# Reading a nanobody's interface with a bacterial uracil-DNA glycosylase-like protein

The target is a bacterial uracil-DNA glycosylase-like domain-containing protein: MLEKLKQDIDTCLICNAFLPYSPKPIYQINSNAKILIIAQAPGQITHEKGIPFDDLSGDTLRYWLGVNKEQFYNPNLFAIVPMGFCFPGKGKTGDLPPRKECAPQWHHKIFEHLKNIQLTILIGNYSQEYYLKNAPYKNLTDRVFHYSLFLPEYFPLVHPSPLNFRWHTKNKWFKEEIVPELQKIVAKILLS

The starting binder is a nanobody of 119 residues: EVQLVESGGGLVQPGGSLTLSCAASGFTSPVYLMAWYRQAPGKKRELVAGITIEGVAIYMDSVKGRFTISRDNAKNSVYLQMNSLRAEDTAVYYCATPRVDPSSNSLVWGQGTLVTVSS

Here is the predicted structure of the unmutated complex.
Amino acid sequence: MLEKLKQDIDTCLICNAFLPYSPKPIYQINSNAKILIIAQAPGQITHEKGIPFDDLSGDTLRYWLGVNKEQFYNPNLFAIVPMGFCFPGKGKTGDLPPRKECAPQWHHKIFEHLKNIQLTILIGNYSQEYYLKNAPYKNLTDRVFHYSLFLPEYFPLVHPSPLNFRWHTKNKWFKEEIVPELQKIVAKILLS
Amino acid sequence: EVQLVESGGGLVQPGGSLTLSCAASGFTSPVYLMAWYRQAPGKKRELVAGITIEGVAIYMDSVKGRFTISRDNAKNSVYLQMNSLRAEDTAVYYCATPRVDPSSNSLVWGQGTLVTVSS
Repeated sequence: MLEKLKQDIDTCLICNAFLPYSPKPIYQINSNAKILIIAQAPGQITHEKGIPFDDLSGDTLRYWLGVNKEQFYNPNLFAIVPMGFCFPGKGKTGDLPPRKECAPQWHHKIFEHLKNIQLTILIGNYSQEYYLKNAPYKNLTDRVFHYSLFLPEYFPLVHPSPLNFRWHTKNKWFKEEIVPELQKIVAKILLS
Repeated sequence: EVQLVESGGGLVQPGGSLTLSCAASGFTSPVYLMAWYRQAPGKKRELVAGITIEGVAIYMDSVKGRFTISRDNAKNSVYLQMNSLRAEDTAVYYCATPRVDPSSNSLVWGQGTLVTVSS
């Protein structure tokens, strides 16, 4: 069942006409995963490498989670499911948004196989607007500041890109207060 | 090849203190997450405390304020300082860490060290 779904995802051509390269879905799933990470979309480097978060953003994310690469890339611990599975191309100021077709096509099918998830981490505004659209807070900063309201099901995070330095300058409470709590929650789940 | 070895268990009076040690060997890299579990007779094994490589600690509610977990990353060792011990703390204490093997989400376990809190 899951292996057939992976084959269907890997051969997806829905966005072919709109992508700069042949579709290359990049994700990590296993039915045993304990933590689900909903990411944005692969960037250029991730597209070329085929490995999600093998970059500076990934180094930062792993620091926030309190885990190393071996744990992060263990599919029995972490599932990594982007809003868009394929690199969408470059815009004027960065990557284009994730293709809107992608999450509605695949996410619900994937989640039917992920029965052991104890926490879903929502990285960035695209995932949060998709999964938390009916929640009380309207913007990413307020959701992240009030993360405890979404527990135990969700943990909203800012994107770990180094380009977010201005957000961190304005929101020092994130690294000082939120990151330690995230590390505690993650550690507890990995030790369960 | 990989081993966790506990030490420091023994008999102690209520209100006393004890320090448990766990040394990890056979690992090729620092162990990122280390934990203490305990199992009393006839009970399930339960998480007592855990600590990340960066020193972020978690505790079960009944031991908060009495137990302190710490680690020495250079030695791949973890310690459990147990203060204000109670009879209910009597158990075999196990050191554990998640396997780094991507085919498994199980834990690597030590052999355990007995702590008896008794008058």

On one side of the site, the target's C-terminal helix presents A187, L190 and L191 beside polar Q183, K184 and K188. On the other, helical Y63 and E70 lie near loop residues V67, N68, N74 and N76.

Numbering runs sequentially along each chain and follows no antibody scheme. Every structure and outcome here is computed, and none comes from the bench. Each mutant changes the baseline, the best binder design so far.

## CDR1, CDR2 and the target's helices

Which way does binding move with L33I+I53F, in CDR1 and CDR2?

Result: Upward, as predicted binding improves, and this becomes the baseline. I33 keeps leucine's contacts with target A187, L190 and L191, while position 53 has no steady contact before or after. Binder S29 and T52 gain hydrogen bonds to target E70 and Q183, respectively, and binder L47 leaves target L191. The loops may settle differently, but neither change can claim the credit alone.

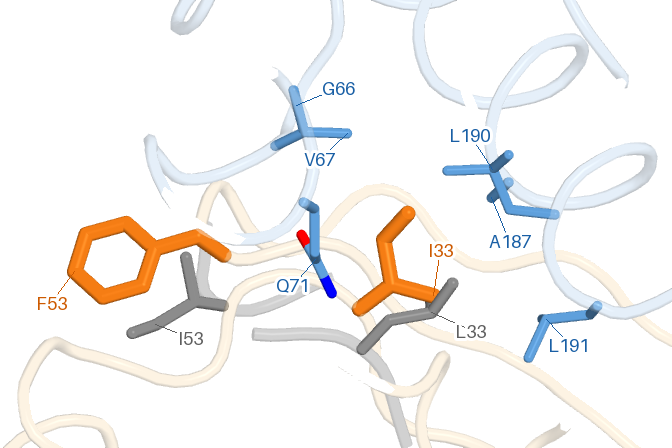
L33I+I53F with target A187, L190 and L191, showing old side chains in gray, new ones in orange and target residues in blue. These views use one predicted model apiece and draw its polar contacts as dashes; the text goes by what most predictions agree on, which may be fewer bonds.

True or false: does E54N, in CDR2, make a weaker binder?

Result: True, it is predicted to be weaker, so E54 stays. Both side chains rest against target Y63 and Q183. Farther away, binder S104 loses its backbone hydrogen bond to target N74, and binder L107 leaves target L191. The local contacts do not explain the decline.

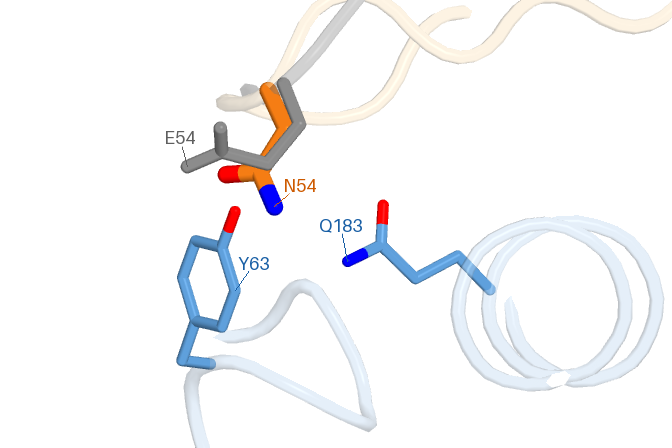
E54N beside target Y63 and Q183.

Does E54F reduce binding?

Result: No, it increases predicted binding and joins the baseline. Phenylalanine keeps target Y63 and trades Q183 for G66. A flat ring plausibly suits a tyrosine neighbor and the backbone that glycine leaves exposed.

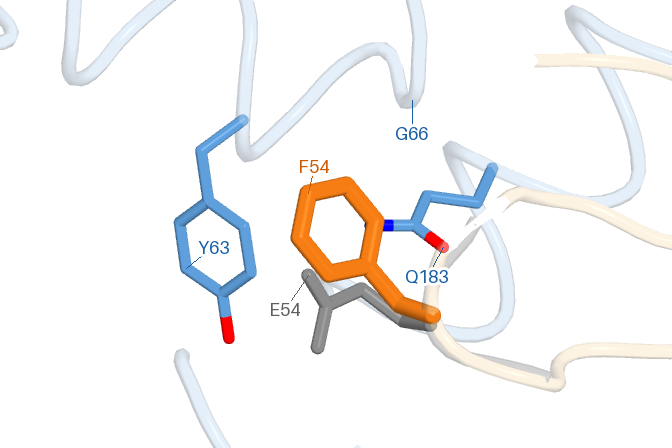
E54F with target Y63, G66 and Q183.

In which direction does T52L, also in CDR2, shift binding?

Result: Sharply downward in the prediction, so T52 stays. Leucine touches target Q183 and A187 but cannot make threonine's hydrogen bond to Q183. Binder F54 also loses target G66, and binder V56 loses target P180 and Q183, suggesting that the extra bulk displaces the loop.

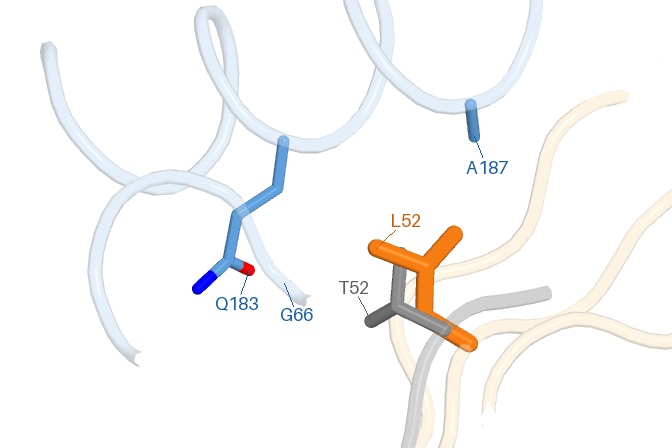
T52L with target G66, Q183 and A187.

Is it true that F54I weakens the binder?

Result: True, modelled binding becomes far weaker, and F54 remains. Isoleucine still meets target Y63 but exchanges G66 for Q183. Hydrophobicity alone seems insufficient, and a branched chain may lack the ring's reach.

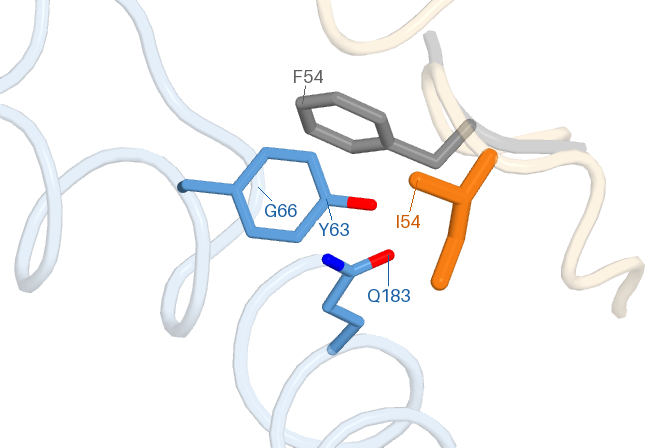
F54I with target Y63, G66 and Q183.

Does P30N+V56A, spanning CDR1 and CDR2, reduce binding?

Result: Yes, predicted binding falls, and neither change is kept. Position 30 retains its backbone hydrogen bond to target N68. Valine at 56 covers target P180, Q183 and K184, whereas alanine reaches only K184, and binder T52 loses its bond to target Q183. The smaller side chain is a likely culprit, though the pair cannot prove it.

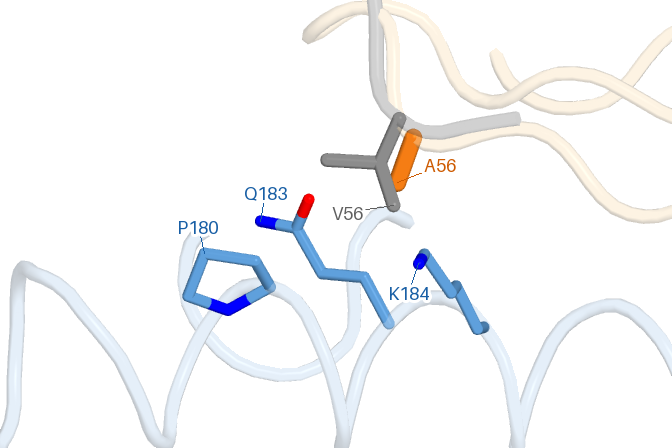
V56A with target P180, Q183 and K184.

Where does I33Y, in CDR1, take binding?

Result: Steeply downward, by the prediction, so I33 stays. Isoleucine nestles against target A187, L190 and L191, while the tyrosine mutant yields no reliable binding arrangement to inspect. A large ring with a polar tip may not fit this hydrophobic patch.

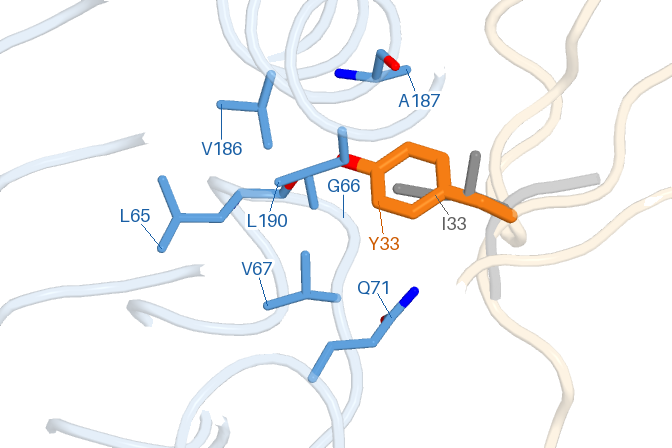
I33Y with target residues including V67, Q71, A187 and L190.

True or false: is the binder weaker with F54T?

Result: True, it is expected to be weaker, and the baseline stands. Threonine keeps target Y63 and adds a hydrogen bond to Q183, but loses G66. Of the residues tried at 54, only phenylalanine reaches that glycine, which may explain its advantage.

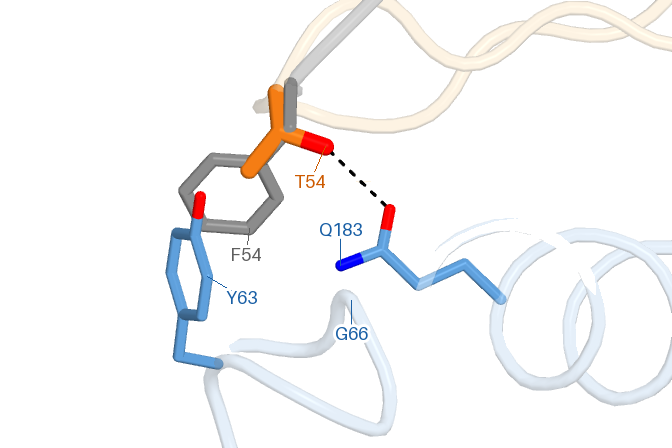
F54T with target Y63, G66 and Q183.

## The target's loops and the CDR2 flank

Does Y32W+R99K, in CDR1 and CDR3, reduce binding?

Result: Yes, computed binding drops, and the pair is set aside. Tryptophan adds target G66 to tyrosine's contacts with V67 and N68. However, K99 only grazes target N74, where R99 makes a backbone hydrogen bond, and binder P30 loses its backbone bond to target N68. Either change could be responsible.

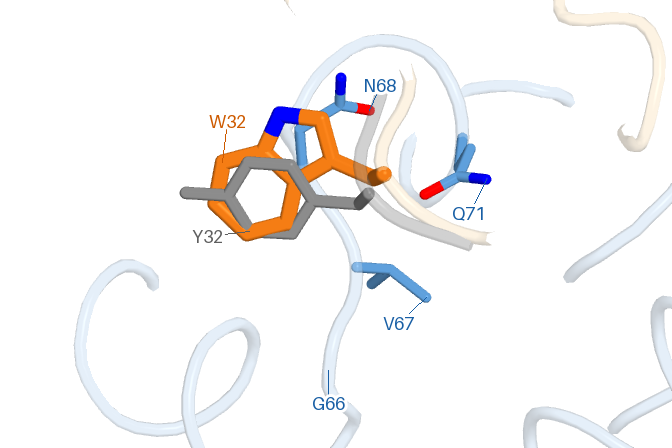
Y32W with target G66, V67, N68 and Q71.

Which way does binding go with S104N, in CDR3?

Result: Downward, as predicted binding deteriorates, so S104 stays. The backbone hydrogen bond to target N74 gives way to glancing contact with N74 and N76. Small serine may let the loop approach closely enough to form that bond.

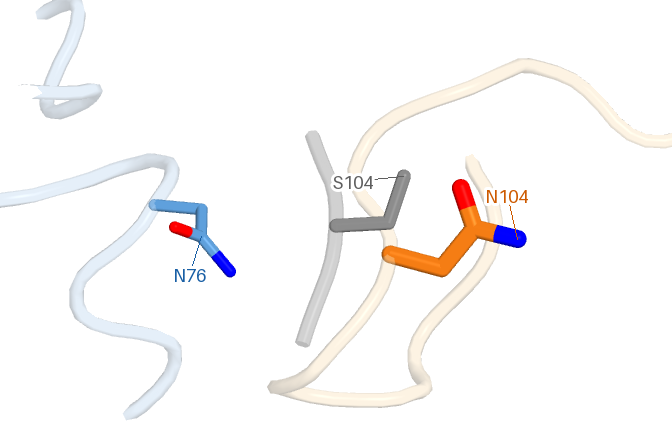
S104N beside target N76.

Is it true that T52H+P102Y, in CDR2 and CDR3, makes a weaker binder?

Result: True, and the predicted loss is large, so neither is kept. Histidine preserves the hydrogen bond to target Q183 and presses against that residue, while binder V56 loses target P180. Y102 keeps the backbone bond to target N76 and adds contact with Y73, N74 and P75. Crowding at 52 would fit T52L too, but this mutant does not separate the two changes.

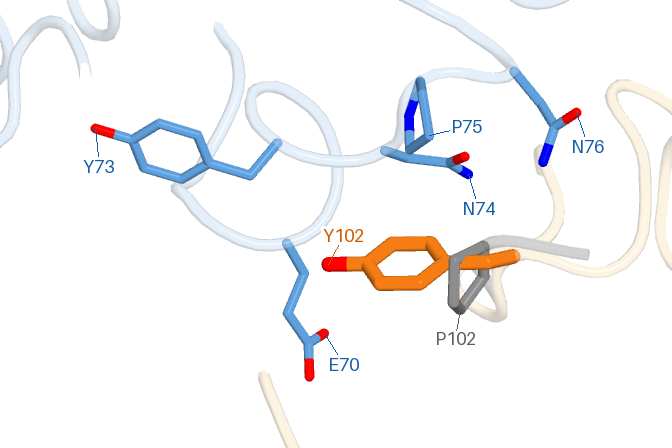
P102Y with target Y73, N74, P75 and N76.

Does A57W, in CDR2, lessen binding?

Result: Yes, modelled binding declines, and A57 remains. Alanine and tryptophan both merely brush target K184, so the added bulk buys no new interface. The contacts leave the loss unexplained.

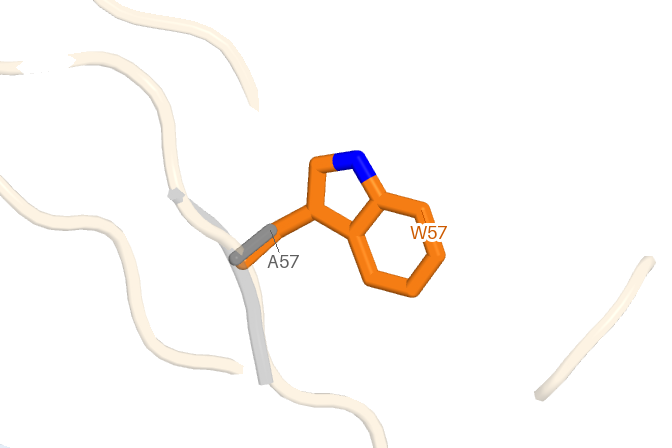
A57W, with no target residue close enough to be drawn.

In which direction does Y32N, in CDR1, move binding?

Result: Downward in the prediction, so Y32 stays. Asparagine retains target V67 and N68 and adds hydrogen bonds to Q71 and the backbone of G66 and V67. Meanwhile, binder D101 loses its backbone bond to target N74. Polar groups must shed water to pair up, so the new bonds may bring little net gain.

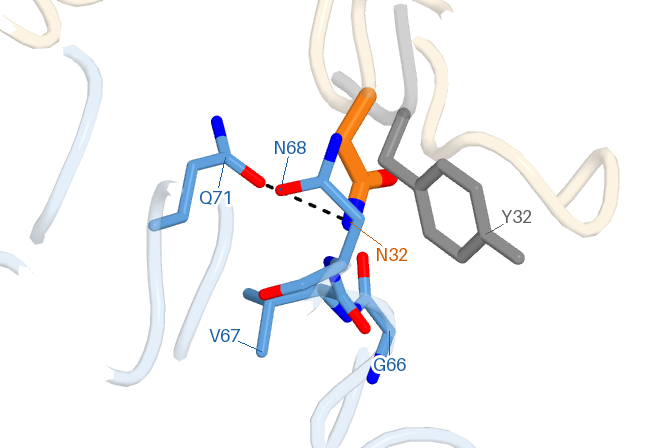
Y32N with target G66, V67, N68 and Q71.

## CDR3 across the site

True or false: does P98I+V100T weaken the binder?

Result: False, it is predicted to be stronger, and both changes enter the baseline. I98 keeps proline's contacts with target L190 and L191 and also reaches Q71. T100 only skims target E70, which valine contacts more fully. Binder N105 gains target L77, while binder I33 loses target L190. Isoleucine may help by bridging the two sides of the site, though its effect is not isolated.

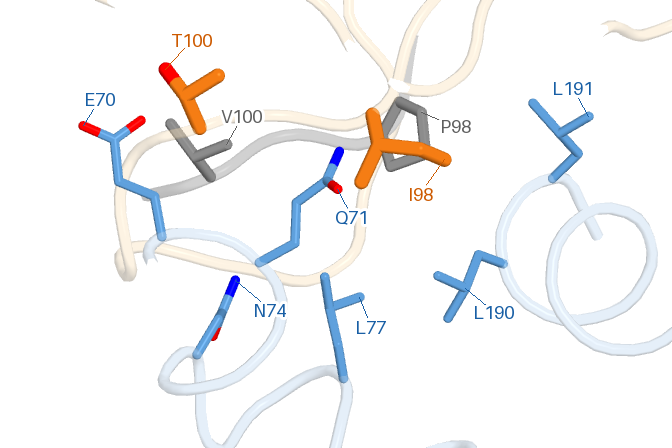
P98I+V100T with target E70, Q71, L190 and L191.

Does P102R reduce binding?

Result: No, predicted binding increases, and the change is carried forward. Arginine preserves the backbone hydrogen bond to target N76 and lies against Y73 and N74. Binder T100 now settles onto target E70, although binder D101 loses its backbone bond to target N74 and binder N105 leaves target L77. No salt bridge appears, so the gain may come from packing by the long side chain or from a freer loop.

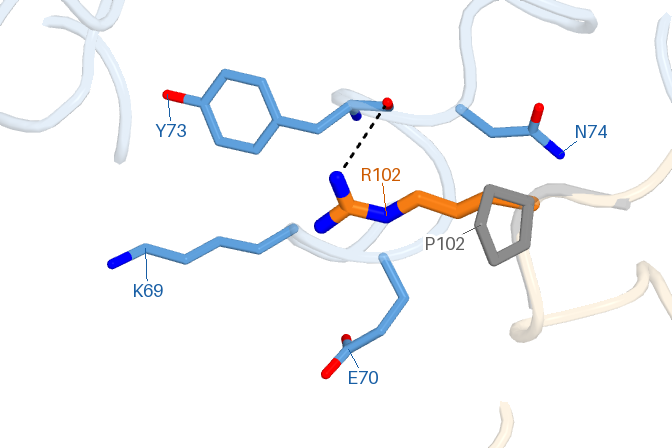
P102R with target K69, E70, Y73 and N74.

## The whole interface

The best design carries L33I+I53F+E54F+P98I+V100T+P102R. Its interface is modelled with confidence, and its predicted binding is far better than that of the start.

Its sequence is: EVQLVESGGGLVQPGGSLTLSCAASGFTSPVYIMAWYRQAPGKKRELVAGITFFGVAIYMDSVKGRFTISRDNAKNSVYLQMNSLRAEDTAVYYCATIRTDRSSNSLVWGQGTLVTVSS

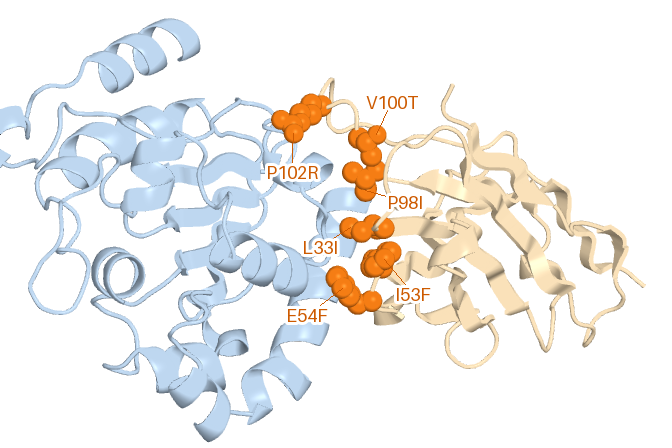
The final complex, with the target pale blue, the binder pale orange and side chains that differ from the start as orange spheres.

So what does this target want? Around target A187, L190 and L191, the predictions favor an aliphatic cover from binder I33 and I98, supported by A35, L47, I58 and L107. Binder Y37 adds a hydrogen bond to the backbone of target L191.

In CDR2, they favor a small hydrogen-bonding threonine at 52 for target Q183, an aromatic ring at 54 against target Y63 and G66, and valine at 56 along the C-terminal helix. Facing the target's loops, they favor tyrosine at 32, arginine at 102 and serine at 104, with the backbone hydrogen bonds to target N68, N74 and N76 intact.

The predictions disfavor tyrosine at 33, larger residues at 52, tryptophan at 57, asparagine at 32 or 104, and giving up the ring at 54. An added contact is worth judging alongside whatever the rest of the interface loses.